The starting design was a 78-residue minibinder that lay with two helices against its target, a DUF86 domain-containing protein from Alphaproteobacteria. All structures and outcomes described here were computed, and none was measured in the laboratory.

Target sequence: MPSSNPKQRYKDIIKSISDIYDDLSDMKFEDLLKDGKTFRSVVYSLQTISEAAVKLGYHAEEHASNVDWRSIRGFGNISRHDYGEVSPVIIWETVHNDLPILVTECQNIIEKLENSPNPDGSNPIKGKL

Starting binder sequence: DKLDDIVTDLFDLFAEIIAMLMEFVEENFGDDDPDIKEELKEILEEAQDAFLKMFRKWRQARRKERKKKDDKDKKKDQ

The predicted pose of the binder on its target:
């Protein structure tokens, strides 16, 4: 079902990023390598971000064209390869170098939507959400 | 694609080796001089940080290469 509430999808992304930061707290990379529970929790949150980005469809590109939404949707591929191990260096780099930009842009989009005639963002960007 | 996977696997392998060396230093050094143990740990932490920074730069370069290809394909299609 395509998303009928894009604003909530951006909120879902922000919440999942907050969960990742809470899970990692002050961990160093070597601490994450030894903590399989935290690692799996972070991967799950990245999957949730990917799913929200998929549901957004072109709404995401239209409202934040400077975000590489293709890469964000690819977070699900990290997990959906399924039968191989997920790469710790990709997870670490993603969390520390991709997510800060993403959270800022999602916050900006939400603010713009709240100041518009259709604050839930339900006006369709032509496409198949 | 295949190159990205090989490079990522190599970075994961080396990052794991550095982490194992940190554990070895923590477990096996410092009985006579804990300052030496701490210095070795700092060297390994700096090595790991540098290594992760190298991976970040590799990924950024790969992303730029893909974006250049995508931009050329869009212009070609117009």
């Amino acid at each position: 079902m395509p998303s009928s509430n894009p604003k909530q999808r951006y909120k879902d992304i922000i919440k999942s990023i907050s969960d990742i930061y809470d899970d990692l707290s002050d961990m160093k990379f070597e601490d994450l390598l030894k903590d399989g529970k935290t690692f799996r929790s972070v991967v799950y949150s990245l999957q949730t971000i990917s799913e929200a980005a998929v549901k957004l469809g072109y709404h995401a590109e239209e409202h934040a064209s400077n975000v590489d939404w293709r890469s964000i949707r690819g977070f699900g591929n990290i997990s959906r390869h399924d039968y191989g191990e997920v790469s710790p260096v990709i997870i670490w780099e993603t969390v520390h170098n991709d997510l800060p930009i993403l959270v800022t842009e999602c916050q900006n989009i939400i603010e713009k939507l709240e100041n518009s005639p259709n604050p839930d963002g339900s006006n369709p960007i032509k496409g198949k959400l | 694609d295949k190159l990205d996977d090989i490079v990522t696997d190599l970075f994961d392998l080396f990052a794991e080796i550095i982490a194992m060396l940190m554990e070895f230093v923590e477990e096996n050094f410092g009985d006579d001089d804990p300052d030496i143990k701490e210095e070795l740990k700092e060297i390994l932490e700096e090595a790991q940080d540098a290594f992760l920074k190298m991976f970040r730069k590799w990924r950024q370069a790969r992303r730029k290469e893909r974006k250049k290809k995508d931009d050329k394909d869009k212009k070609k299609d117009q």

On the binder's first helix, T8 rested against target I90, D12 hydrogen-bonded to target S87 and the backbone of V89, and A15 and M22 met target F29 and E30, respectively. On the second helix, L52 lay against target F29 and W92, while F55 covered target V89, I90 and E93. Farther along, the interface was charged, with salt bridges from binder R59 to target E93 and D98, from binder R63 to target D98, and from binder D70 to target R70. This design was the first reference, the running best on which each trial was built and against which it was judged.

## Trial 1

The binder changes D70N and D77F, written here as D70->N + D77->F, performed about as well as the reference in silico and were not kept. The neutral N70 gave up the salt bridge to target R70 and only grazed it, while binder position 77 had no lasting contact in either form. That salt bridge therefore appeared dispensable.

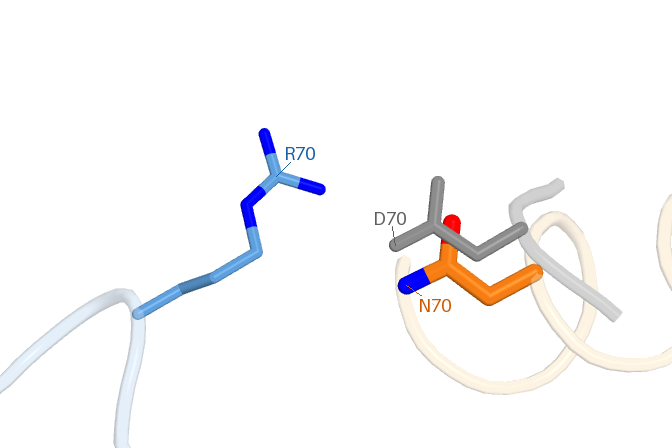
Binder change D70->N beside target R70, with the old side chain in gray, the new one in orange and the target in blue. In every panel, a dashed line is a polar contact in that particular model; only those that persist from model to model count as bonds in the text.

## Trial 2

R59->M + D70->Y greatly underperformed in silico. Binder M59 still lay against target E93 but lacked arginine's salt bridges to E93 and D98 and its hydrogen bond to T94. Binder Y70 leaned on target R70 without pairing with its charge. Since removing that charge pair had been tolerated, methionine at 59 was the likelier cause, although a cost from the bulky tyrosine could not be excluded.

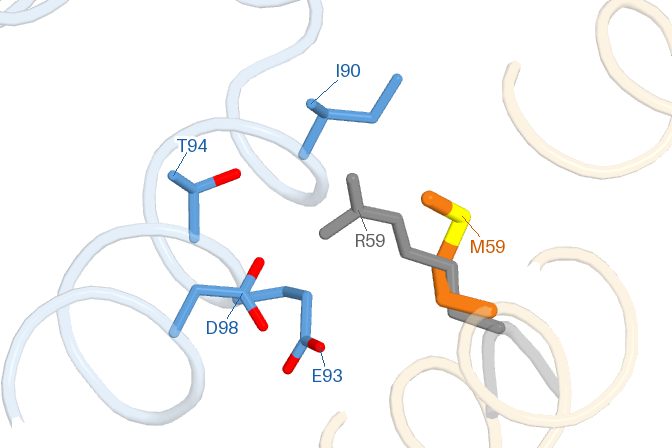
Binder change R59->M with target I90, E93, T94 and D98.

## Trial 3

With E16->S + F55->L, the design underperformed by a wide margin in silico. Binder S16 lost only a glancing contact with target L33. Binder L55 still met target V89, I90 and E93, and R59 gained contact with target I90, so the contacts alone did not explain the drop. Leucine may have covered this patch less fully than the broad aromatic ring.

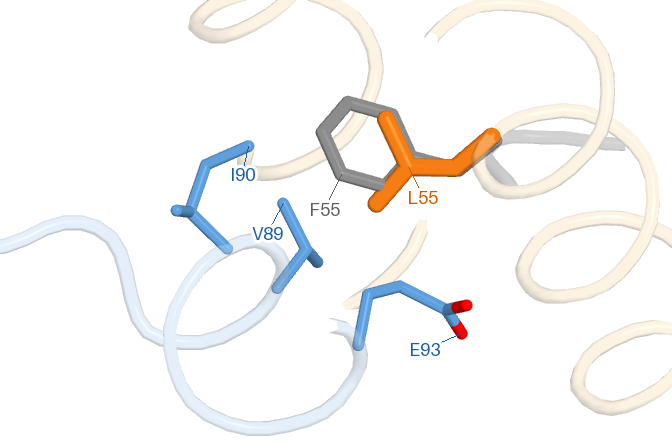
Binder change F55->L with target V89, I90 and E93.

## Trial 4

A19->L + R63->D came out roughly level with the reference, which stayed in place. Where binder A19 had only brushed target E30 and L33, leucine settled against both and against K34. Binder D63 lost the salt bridge to target D98. Either both changes mattered little, or the added packing offset the lost charge pair.

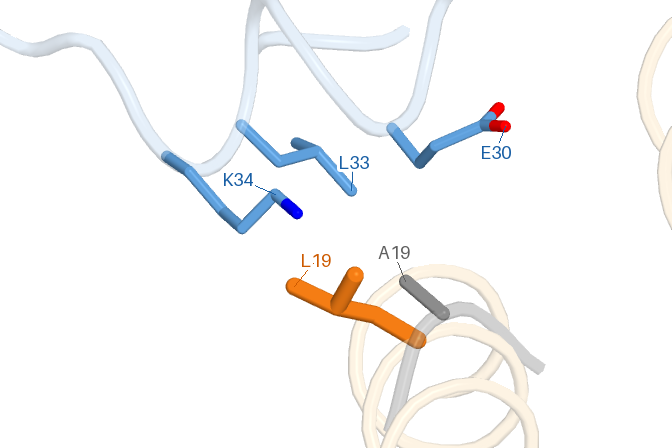
Binder change A19->L with target E30, L33 and K34.

## Trial 5

The variant D12->L + R56->M strongly underperformed in silico. It could not be placed reliably on the target, so its contacts were unknown. In the reference, binder R56 lay against target E93 and N97, and D12 hydrogen-bonded to target S87 and the V89 backbone. A leucine side chain cannot form such bonds, a plausible explanation that the paired changes left unproven.

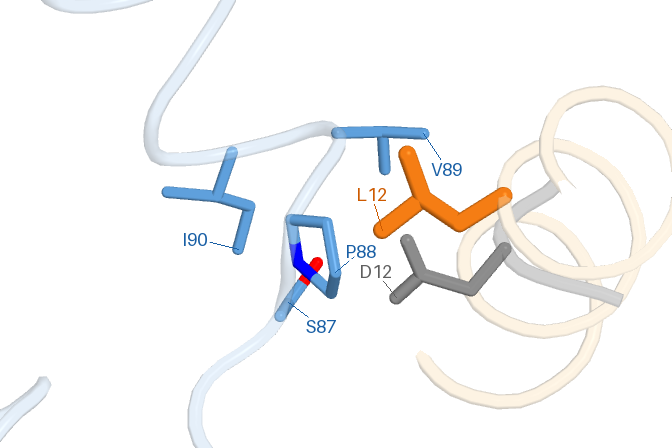
Binder change D12->L, with the variant laid onto the earlier design's pose, beside target S87, P88, V89 and I90.

## Trial 6

T8->I + R56->S outperformed the reference in silico, and both changes were carried forward. Binder I8 kept the contact with target I90 and also reached R80. The small S56 hydrogen-bonded to target E93 and N97, where arginine had simply rested against them. Binder R59 also gained contact with target I90, and Q60 a hydrogen bond to target E93. Added nonpolar packing, a closer polar fit, or both could have accounted for the gain.

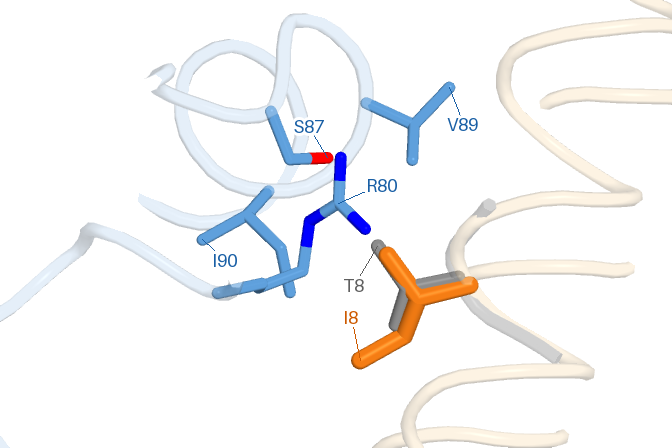
Binder change T8->I with target R80, S87, V89 and I90.

## Trial 7

Against the new reference, A19->P + F55->L underperformed severely in silico. No dependable binding arrangement emerged. Binder A19 had lightly touched target E30 and L33 from within the first helix, where proline, lacking a backbone amide hydrogen, could have disturbed the fold. Removing the F55 ring from target V89, I90 and E93 may also have contributed.

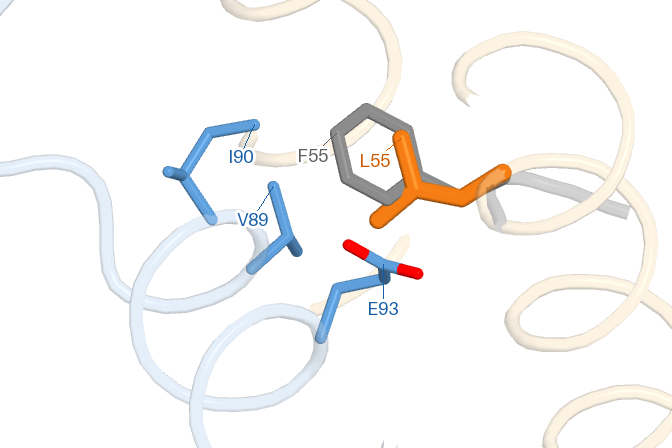
Binder change F55->L beside target V89, I90 and E93.

## Trial 8

I8->V + F55->L greatly underperformed the reference in silico. The shorter binder V8 retained target I90 but not R80, and L55 retained target V89 and E93 but not I90. Polar links also disappeared, from binder S56 to target N97, R59 to target D98 and Q60 to target E93. Shrinking both nonpolar side chains seemed to loosen the wider interface. F55->L had now featured in three large losses, though never alone.

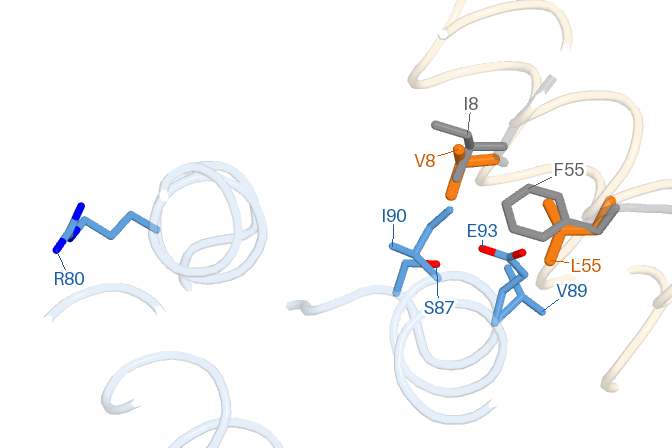
Binder changes I8->V + F55->L with target R80, S87, V89, I90 and E93.

## Trial 9

Introducing F11->W + A15->Y made the design underperform heavily in silico. Its position on the target became uncertain. Binder F11 had only skimmed target V89, and A15 had sat against target F29. One or both larger aromatic side chains may have overfilled the space between the proteins.

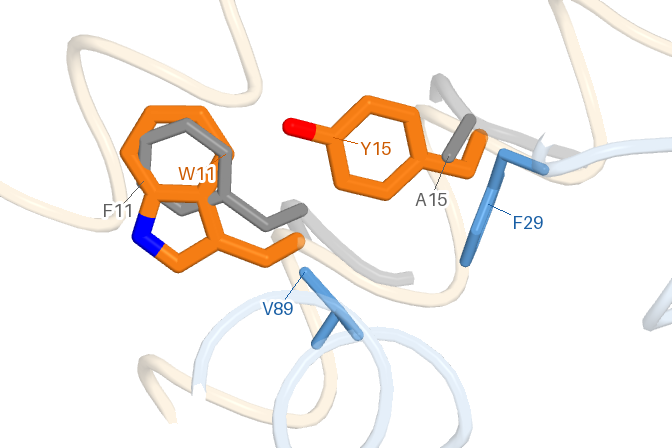
Binder changes F11->W + A15->Y with target F29 and V89.

## Trial 10

Q48->R + Q60->M approximately matched the reference and was not adopted. At binder position 48, packing against target F29 gave way to a salt bridge with target E30. Binder M60 lost the hydrogen bond to target E93, while F51 gained contact with target V89. These exchanges were apparently minor or cancelled out.

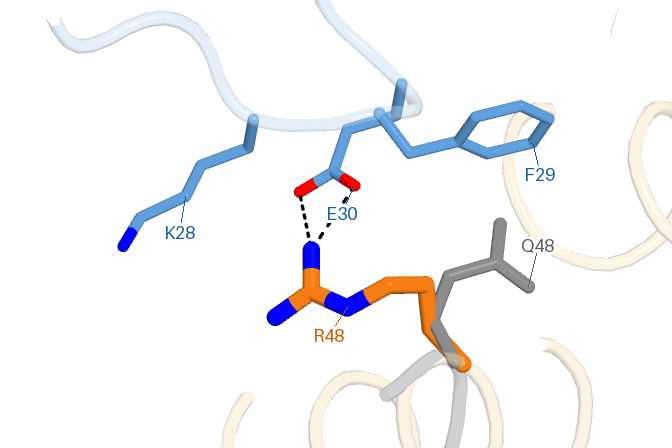
Binder change Q48->R with target K28, F29 and E30.

## Trial 11

For D12->E + R63->L, the result was a large underperformance in silico. Binder E12 kept the hydrogen bond to target S87 but lost the one to the V89 backbone, along with a salt bridge that D12 made to target R80 in this reference. Binder L63 gave up target D98 for faint contact with D68 and S71, and R59 lost its bond to target T94. Because losing R63 had been tolerated in trial 4, suspicion fell on glutamate, whose extra methylene may have misplaced the carboxylate.

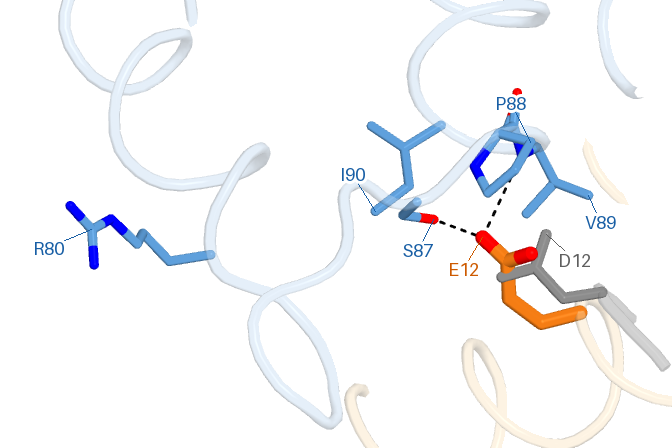
Binder change D12->E with target R80, S87, P88, V89 and I90.

## Trial 12

I8->H + M22->L underperformed by a large margin in silico. Binder H8 touched target I90 but no longer R80, and binder R59 lost its contact with target I90. Binder L22 met target E30 as methionine had. The contacts suggested that the flat, more polar histidine fitted less well than isoleucine, without ruling out an effect at position 22.

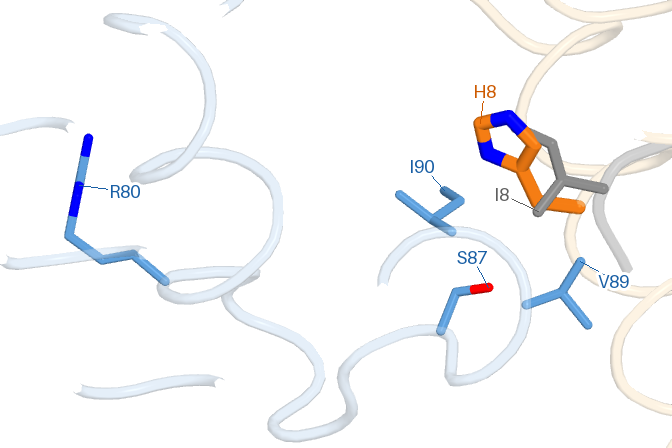
Binder change I8->H with target R80, S87, V89 and I90.

## Trial 13

The design carrying A15->L + K72->E outperformed in silico and became the reference. Binder L15 spanned target F29 and V89, whereas alanine had reached only F29, and binder Q48 gained a hydrogen bond to target E30. Position 72 of the binder had no persistent contact before or after. Leucine thus probably helped by filling a nonpolar gap, perhaps more adaptably than the rigid tyrosine of trial 9, although the charge reversal was not tested separately.

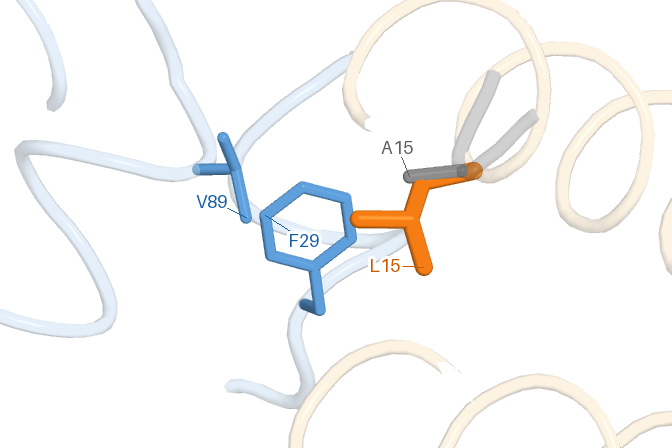
Binder change A15->L with target F29 and V89.

## Trial 14

K76->I + D77->F made no appreciable difference in silico, and the reference was retained. Both positions lay near the binder's C-terminus and did not steadily engage the target with either old or new side chains. The added nonpolar surface apparently had nothing to rest against.

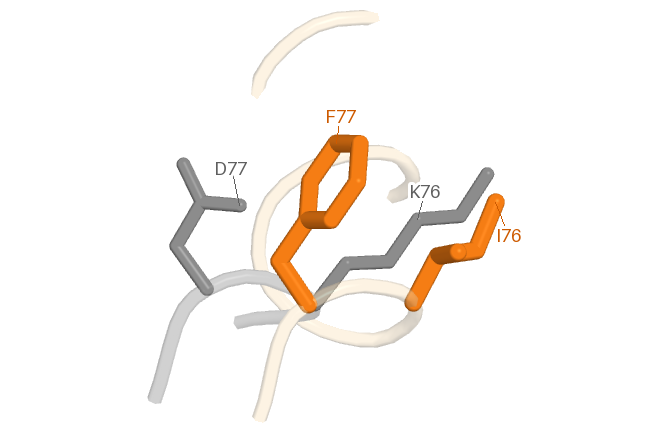
Binder changes K76->I + D77->F, with no target residue near enough to be drawn.

## Trial 15

R59->Y + K76->I was on a par with the reference and was not carried forward. Binder Y59 lay against target I90 and E93, giving up the salt bridges to E93 and D98 and the hydrogen bond to T94. Binder R63 gained a salt bridge to target D68, S56 stopped packing against target E93, and I76 remained unengaged. A charge at 59 was therefore not essential in this background. The ring's contact with target I90, which methionine had lacked in trial 2, may have compensated, as may the new salt bridge.

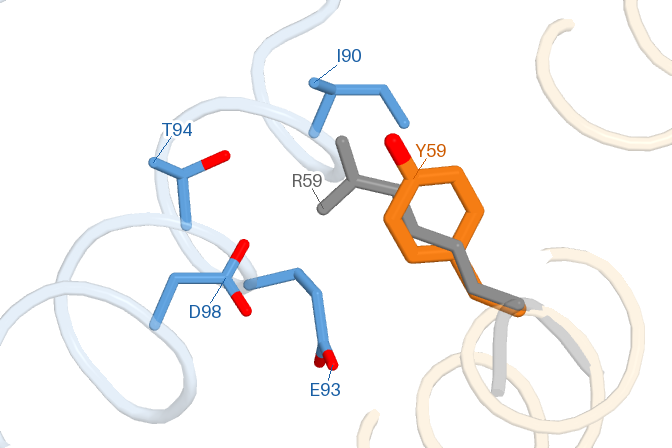
Binder change R59->Y with target I90, E93, T94 and D98.

## Trial 16

D9->G + D77->F left performance essentially unchanged, so the reference stood. Binder G9 lost a marginal contact with target H81, and F77 again found no stable partner. The like charges of binder R66 and target R70 were no longer close, with no evident net benefit. Glycine usually destabilizes helices but seemed tolerated here.

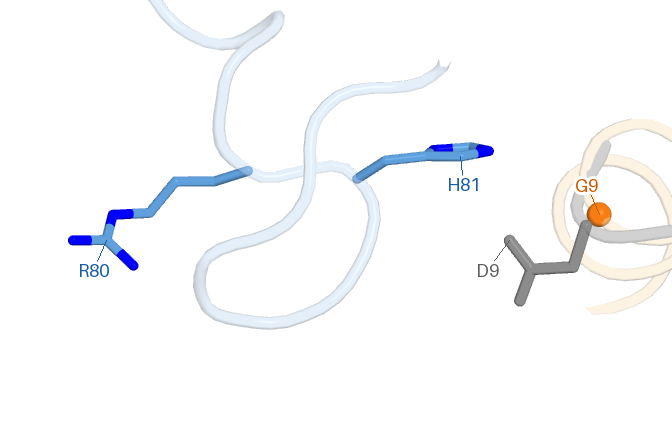
Binder change D9->G with target R80 and H81.

## The resulting design

The best design overall came from trial 13 and carried T8->I + A15->L + R56->S + K72->E. It greatly outperformed the starting design in silico, and its interface was predicted with confidence.

Final binder sequence: DKLDDIVIDLFDLFLEIIAMLMEFVEENFGDDDPDIKEELKEILEEAQDAFLKMFSKWRQARRKERKKKDDEDKKKDQ

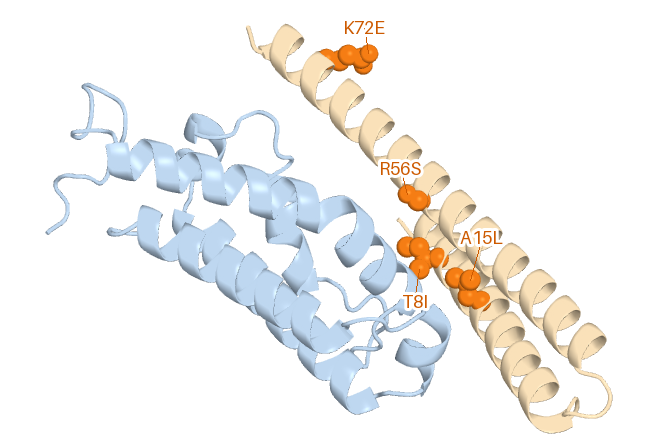
The whole final complex, with the target in pale blue, the binder in pale orange and the side chains that differ from the start as orange spheres.

The predictions favored a binder that covered the target's nonpolar F29, V89, I90 and W92 with closely sized side chains. These were isoleucine at binder position 8, leucine at 15, phenylalanine at 55 and the leucine at 52, which was never varied. Contact between binder I8 and target R80 was absent from the final complex, so it may not have been the reason isoleucine fared well. Among polar contacts, the predictions favored aspartate at binder position 12, bonded to target S87 and the V89 backbone, and a small serine at 56 beside target E93. Binder position 59 accepted either arginine, paired with the target's acidic side chains, or tyrosine, lying against target I90 and E93.

The changes to avoid, judging from the large predicted losses, were replacing binder D12, reducing F55 to leucine, and placing valine or histidine at 8, methionine at 59, proline in the first helix, or larger aromatics at 11 and 15. Each was tested with a second change, so these attributions remained inferences. The salt bridges of binder R63 and D70 appeared less important than the fit around target V89 and I90, and nonpolar residues near the binder's C-terminus brought no predicted benefit.